# Side chains at the interface of a nanobody and a RelE/ParE toxin

The target is a type II toxin-antitoxin system RelE/ParE family toxin.

Target sequence: MELKWTSKALSDLARLYDFLVLASKPAAARTVQSLTQAPVILLTHPRMGEQLFQFEPREVRRIFTGEYEIRYELTGQTIYVLRLWYTRENR

Starting nanobody, numbered sequentially along the chain: EVQLVESGGGVVQPGGSLRLSCAASGFTISSSLMYWYRQAAGIERELIASILTFGITTYVDSVKGRFTISRDNSENTMYLQMNSLRAEDTGLYYCAAFYSPNLFTATADKNFYWGQGTLVTVSS

Predicted starting complex, target first:
């Protein structure tokens, strides 16, 4: 099982940091590390997240960490982190 | 070489307590992601607790309020305090560590390290 981040997911992470740092640089750093670390468990529990059936036949799932959603795709032996959102953000 | 050694398992009555230890060598636990898993007979190993950087902890619902994960960076050791133990808590308990220079690309077989497990038996 392999974990990879898409360029879109990395861009989302940077966008979230830039927004959060306006309020508190230490809190922004903690949040970004939590978001970066949360997908690691998927290497051992790849189907832990809720499946989003509208993406079939792609196996797309989501997990939550704090008030953030992490969307990922399971393809063969690889997990792709697709997107990150603050849960009250307009998507 | 990365090594994890669990200890502290044993036989305990329902309602009792145990403290498991996971001694780490070959890396510094303060900057690592660490986990406790358990495996009951005939089922797959399941995550029960995690401790991330900055001391952020998570628990599965079946152990919340009863189990506490912690670490002592000076002893390079992670702990699992288990209180109010139940028969369904019986199993082999493993510590695990994720150690990688790059969190954005990783593999389970190269970046996860496992201890040997310590047996916990909860019986009257």
């Amino acid at each position: 099982m392999e974990l990879k981040w898409t360029s879109k997911a990395l861009s989302d992470l940077a966008r979230l940091y830039d927004f959060l740092v306006l309020a508190s640089k230490p809190a922004a750093a903690r949040t970004v590390q939590s978001l970066t670390q949360a997908p690691v468990i998927l290497l051992t529990h790849p189907r832990m997240g809720e499946q989003l059936f509208q993406f079939e036949p792609r196996e797309v799932r989501r997990i939550f960490t704090g008030e953030y959603e992490i969307r990922y795709e399971l393809t063969g032996q690889t997990i792709y982190v697709l997107r990150l959102w603050y849960t009250r953000e307009n998507r | 070489e990365v090594q994890l050694v669990e200890s502290g398992g044993g036989v305990v009555q329902p309602g009792g307590s145990l403290r498991l230890s996971c001694a780490a060598s070959g890396f510094t636990i303060s900057s690592s992601l660490m986990y406790w898993y358990r495996q009951a007979a005939g089922i797959e190993r399941e995550l029960i607790a995690s401790i991330l950087t900055f001391g952020i902890t998570t628990y599965v619902d079946s152990v919340k309020g009863r189990f506490t994960i912690s670490r002592d960076n000076s002893e390079n050791t992670m702990y699992l305090q288990m209180n109010s133990l139940r028969a369904e808590d019986t199993g082999l308990y493993y510590c695990a560590a994720f150690y990688s220079p790059n969190l954005f690309t990783a593999t389970a077989d190269k970046n996860f390290y496992w201890g040997q497990g310590t047996l916990v038996t909860v019986s009257s």

All structures and binding effects described here are computed predictions, and none has been measured.

## CDR3 and the helix around target V40

The first mutant carries F98W, and the predicted outcome for engagement of the target is a loss. In the starting design, F98 of the binder's CDR3 loop rests on V40 and L43, two hydrophobic residues of a target helix. The tryptophan mutant has no reliable modelled pose, so we can only infer that the larger ring fits poorly. The starting design stays.

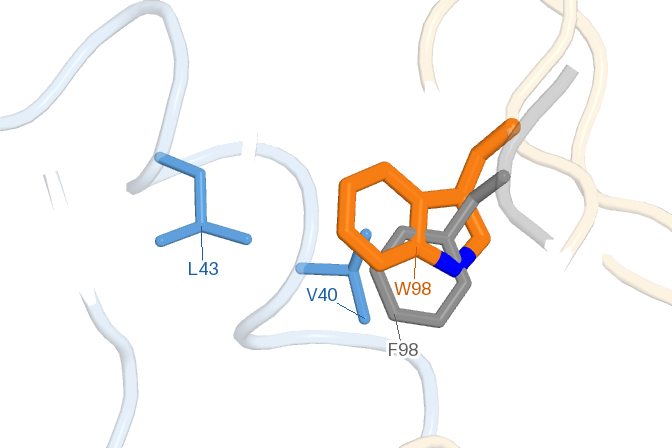
F98W beside target V40 and L43, with the old side chain in gray, the new one in orange and target residues in blue. Dashes in these pictures mark polar contacts in a single prediction; a bond that most other predictions lack is treated as absent in the text.

## CDR1, CDR2 and CDR3 along the helix

Benchmarked against the starting design, the L52W mutant ranks higher for predicted binding. In CDR2, L52 touches only target Q37, whereas W52 spans S34, Q37 and A38. The broad indole ring probably helps by covering a full turn of the helix. L52W is carried forward in the best design so far.

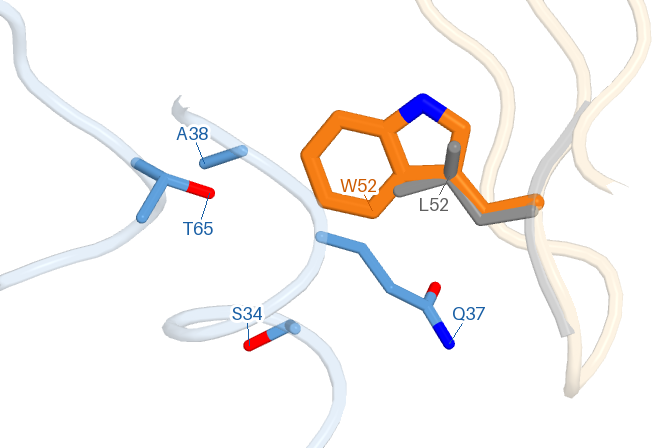
L52W with target S34, Q37, A38 and T65.

Modelled in complex with the target, the L33I+F54W mutant is seemingly a weaker binder. In CDR1, I33 keeps the leucine's contacts with target Q37 and V40. In CDR2, W54 keeps target Q33 but gives up R30. The binder's framework also suffers: Y37 stops packing against target T44, and L47 loses its backbone hydrogen bond to target H45. Either substitution could be responsible, and neither is kept.

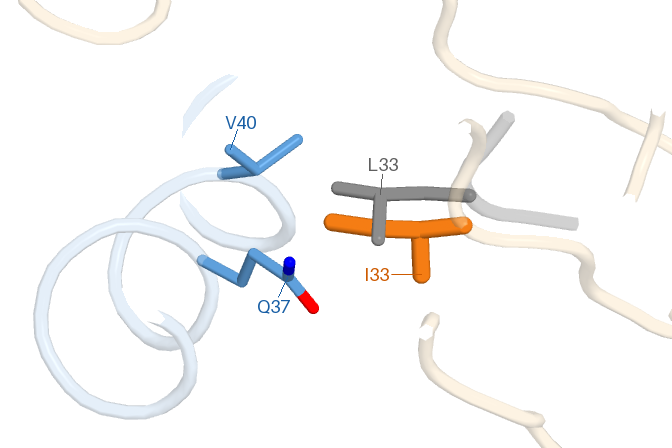
L33I with target Q37 and V40.

If Y35F+F98M goes ahead, the best design so far is expected to remain by far the better binder. Binder Y35 normally lies against target I41, and F98 against V40 and L43, but the mutant cannot be placed with confidence. It lacks both a hydroxyl at 35 and an aromatic ring at 98, and we cannot separate their effects.

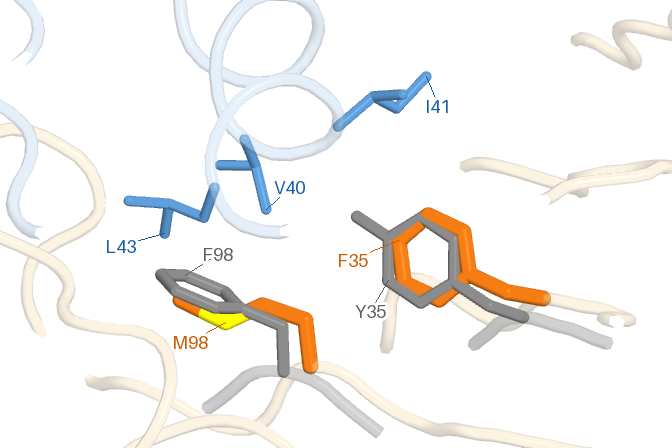
Y35F+F98M with target V40, I41 and L43.

On the computed evidence, F98I is a large loss for binding. The phenylalanine's contacts with target V40 and L43 give way to an uncertain pose. Isoleucine is hydrophobic too, but it is smaller and branches close to the backbone. Since the larger tryptophan also fares poorly, this site seems to need the particular size and flat shape of phenylalanine. F98 stays.

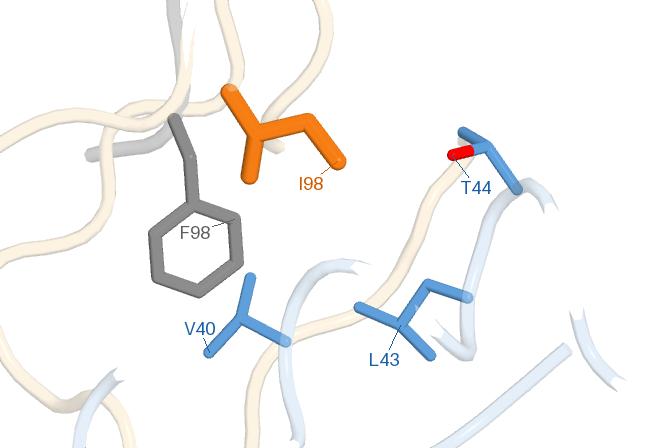
F98I with target V40, L43 and T44.

## CDR3 and the target's N-terminal strand

If you make T105Y in this binder, predicted binding goes up. T105 only grazes target L3 and K4, while Y105 lies against E2 and K4 and hydrogen-bonds to E2. Tyrosine plausibly suits this strand because its ring can rest on the carbon stems of charged side chains while its hydroxyl offers a polar partner. T105Y joins L52W.

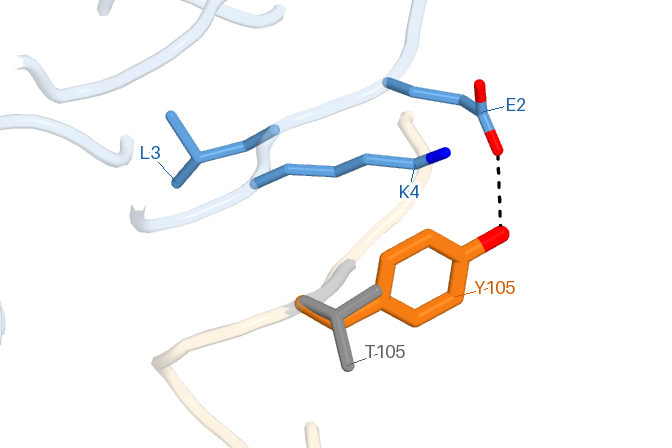
T105Y with target E2, L3 and K4.

The predicted outcome of I56H+A106H for engagement of the target is an improvement. In CDR2, I56 only brushes target S34, and H56 has no lasting contact. In CDR3, H106 keeps the alanine's backbone hydrogen bond with target L3 and adds packing against that residue. This is a plausible source of the gain, although neither substitution is tested alone.

Elsewhere, binder F54 trades target R30 for S34 and Q37, binder T53 loses its hydrogen bond to Q33, and binder F98 loses contact with L43. Both histidines enter the best design so far.

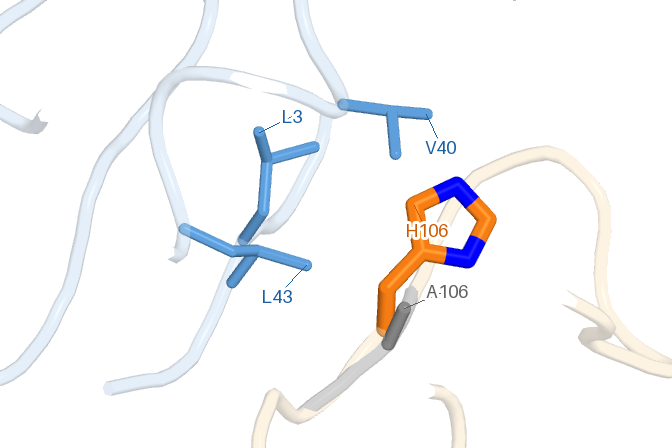
A106H with target L3, V40 and L43.

Benchmarked against the best design so far, the F104V mutant ranks far lower for predicted binding. F104 pairs its backbone with that of target W5 and nestles against W5, L10 and L13, linking the strand to a helix. With valine, no dependable pose emerges. Valine could in principle make the same backbone bond, so the likely problem is a side chain too short to fill this hydrophobic patch. F104 is retained.

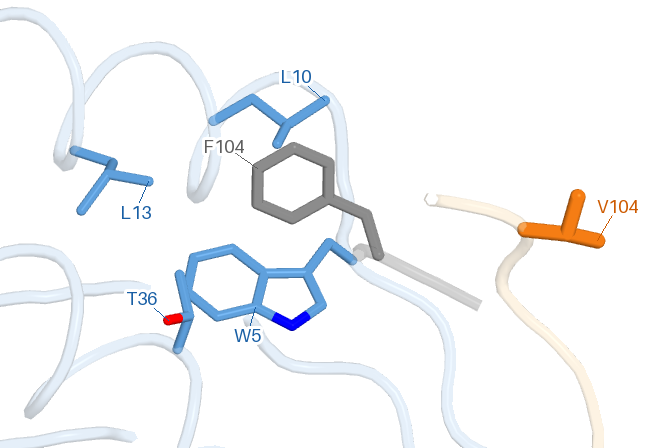
F104V laid onto the earlier design's pose, with target W5, L10, L13 and T36.

## The helix around target Q37, together with the strand

In the modelled complex, the F54H+Y105L mutant appears to be a much weaker binder. Binder F54 contacts target Q33, S34 and Q37; H54 exchanges Q37 for R30 and gains a hydrogen bond to S34. Binder L105 still touches target K4 but loses the tyrosine's packing and hydrogen bond with E2.

In the framework, Y37 gains a hydrogen bond to target H45 but stops packing against T44, and L47 loses its bond to H45. New hydrogen bonds evidently need not offset what is lost around them. The pair is dropped.

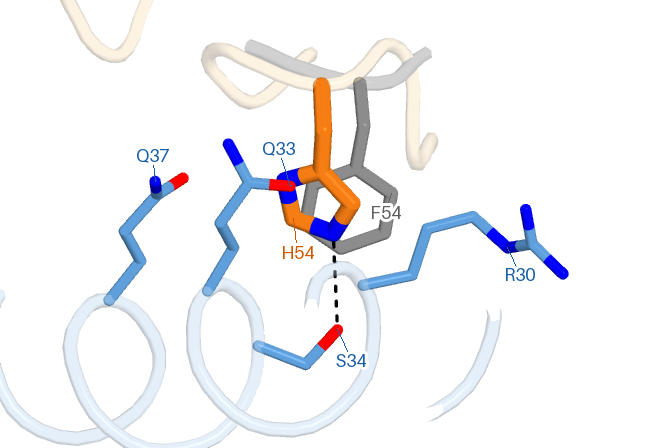
F54H with target R30, Q33, S34 and Q37.

If W52N+H106A goes ahead, the best design so far is predicted to remain the better binder by a wide margin. N52 only skims target S34 and Q37, where tryptophan covers both and A38. A106 keeps the backbone bond to target L3 but loses the packing. Binder T53 also loses its backbone bond and packing with target Q37, and scattered gains at binder F54, F98 and F104 do not compensate. Both substitutions shrink a contacting side chain, so both may contribute.

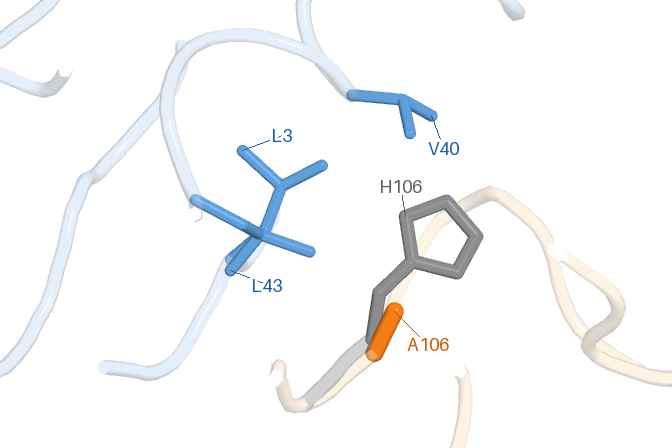
H106A with target L3, V40 and L43.

Judging by the predictions, W52D+F54Y is a large loss for binding. D52 hardly reaches target Q37, leaving a short, charged side chain in place of the broad ring. Y54 hydrogen-bonds to target Q33 and touches R30, but gives up S34 and Q37. Between them, binder T53 gains a bond to Q33 and loses its whole hold on Q37. This echoes the previous mutant and suggests that W52 helps seat its neighbor. Neither substitution is kept.

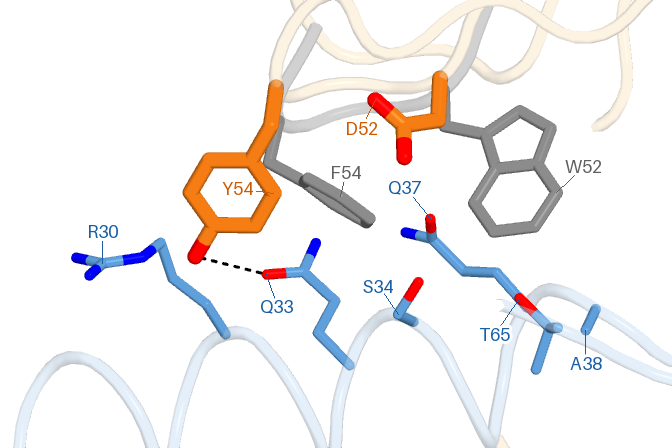
W52D+F54Y with target R30, Q33, S34, Q37 and A38.

If you make T53F+H106A, computed binding goes down sharply. F53 lies against target Q33 and Q37 and keeps the backbone bond to Q37, but it lacks the hydroxyl that gives threonine a further hydrogen bond there. Neighboring binder F54 loses target S34 and Q37, and A106 again gives up packing against target L3. The cost could arise in either loop, and the pair is set aside.

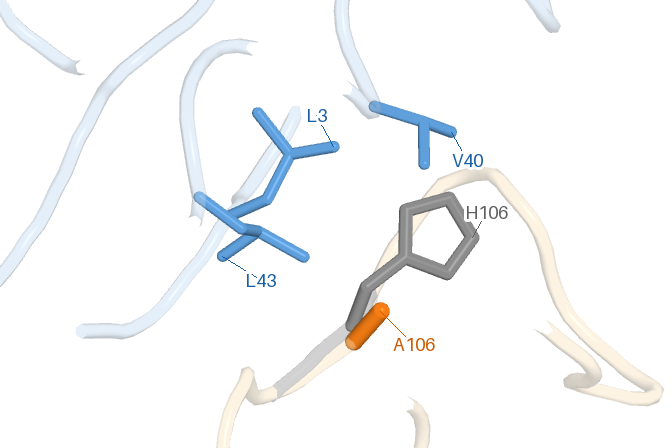
H106A beside target L3, V40 and L43.

## CDR3 between helix and strand

The predicted outcome of F112H for engagement of the target is a large loss. F112 covers target V40, L43 and T44, next to the surface that binder F98 uses, and the mutant yields no trustworthy pose. Histidine keeps a flat ring but is smaller and more polar, which probably suits this largely hydrophobic patch poorly. F112 stays.

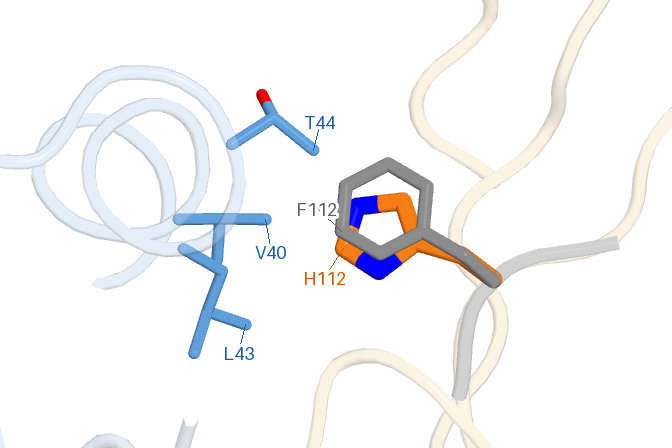
F112H with target V40, L43 and T44.

Set against the best design so far, the L103Y+Y105N mutant ranks far lower for modelled binding. Binder L103 only grazes target W5, whereas Y103 settles against T36 and Q37. N105, however, loses the tyrosine's grip on target E2 and K4 and makes only glancing contact with the strand.

Binder F104 also loses its backbone bond to target W5, and framework contacts with target T44 and H45 thin out. Gains elsewhere, including a backbone bond from binder D109 to target M1, are not enough. Losing Y105 may be the main cost, but L103Y could share the blame, and neither substitution is carried forward.

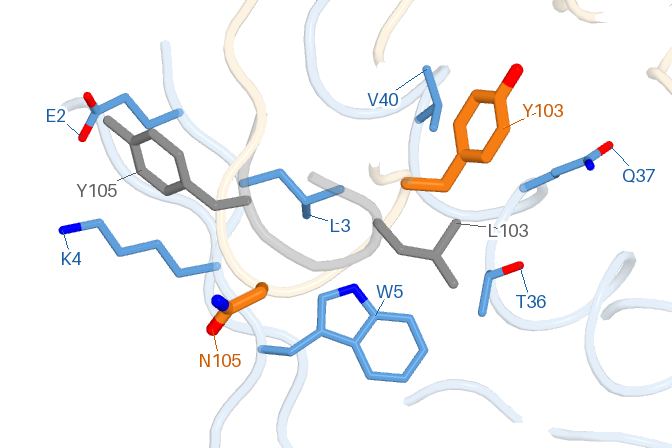
L103Y+Y105N with target E2, L3, K4, W5, T36 and Q37.

## Contacts around target A38, E2 and I41

Modelled with the target, the W52P+Y105A mutant is seemingly a far weaker binder. It removes the ring that covers target S34, Q37 and A38 as well as the ring on target E2 and K4. Proline may also distort the CDR2 backbone, but the pose is too uncertain to show what happens. The best design so far is unchanged.

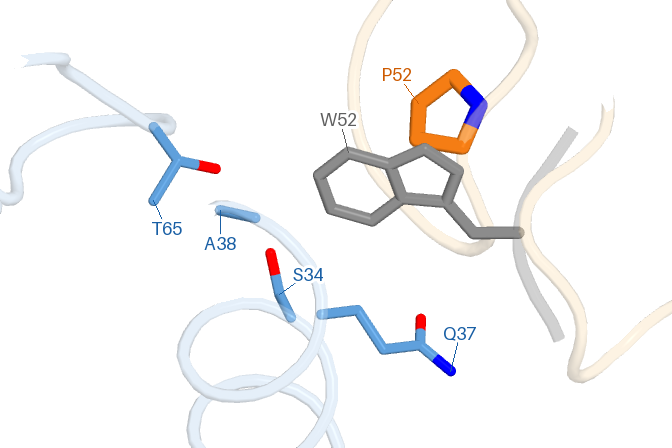
W52P with target S34, Q37, A38 and T65.

If Y35E goes ahead, the best design so far is expected to remain much the better binder. In CDR1, Y35 rests on target I41, whereas E35 contacts and hydrogen-bonds to T44, and the whole pose shifts. Binder L33 and W52 now touch target I41, while framework Y37 loses both its hydrogen bond and its packing with T44. A charged glutamate seems a poor cover for isoleucine, and it may compete with Y37 for T44.

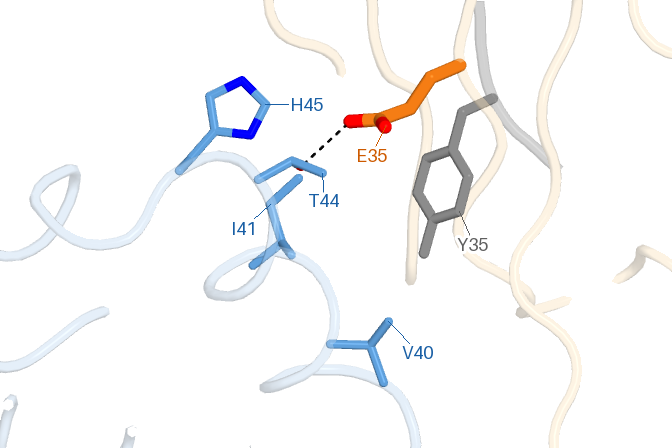
Y35E with target V40, I41, T44 and H45.

## The whole interface

The best design overall carries L52W+I56H+T105Y+A106H. It ranks far above the starting design for predicted binding, and its interface is modelled with confidence.

Final sequence: EVQLVESGGGVVQPGGSLRLSCAASGFTISSSLMYWYRQAAGIERELIASIWTFGHTTYVDSVKGRFTISRDNSENTMYLQMNSLRAEDTGLYYCAAFYSPNLFYHTADKNFYWGQGTLVTVSS

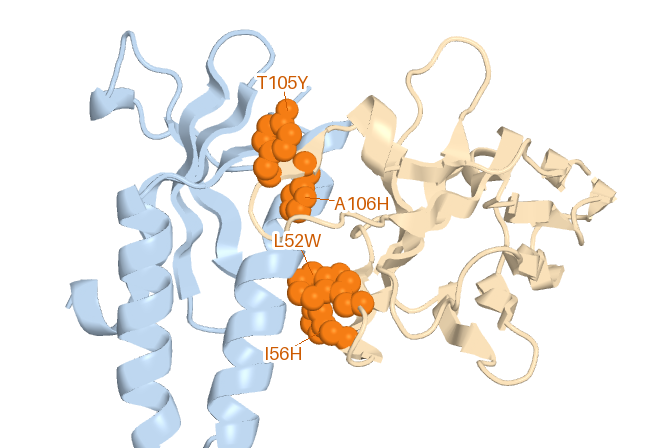
The whole final complex, with the target in pale blue, the binder in pale orange and the side chains that differ from the start as orange spheres.

Along the target helix, the predictions favor aromatic side chains matched in size to each site. Binder W52 covers target S34, Q37 and A38, with the small, hydrogen-bonding T53 and the ring of F54 beside it. Binder Y35 covers target I41, while phenylalanines at 98 and 112 meet the hydrophobic surface around target V40. Framework Y37 and L47 hold the end of the helix at target T44 and H45, and several lower-ranked mutants disturb these contacts from a distance.

Along the target strand, the predictions favor CDR3 backbone pairing with M1, L3 and W5, reinforced by side chains. Binder position 104 calls for a large hydrophobic ring against target W5, L10 and L13, and position 105 for a ring that can also hydrogen-bond to target E2. Histidine at 106 adds packing against target L3, although its evidence comes only from paired substitutions. Binder H56 has no demonstrated role of its own.

The predictions argue against shrinking the binder's rings at 52, 104 and 105, changing the shape of F98, or placing more polar or charged side chains at 35 and 112. They do not reward bulk everywhere, since tryptophan helps at 52 and hurts at 98. A new contact tends to be favored when the main contacts on both helix and strand survive alongside it.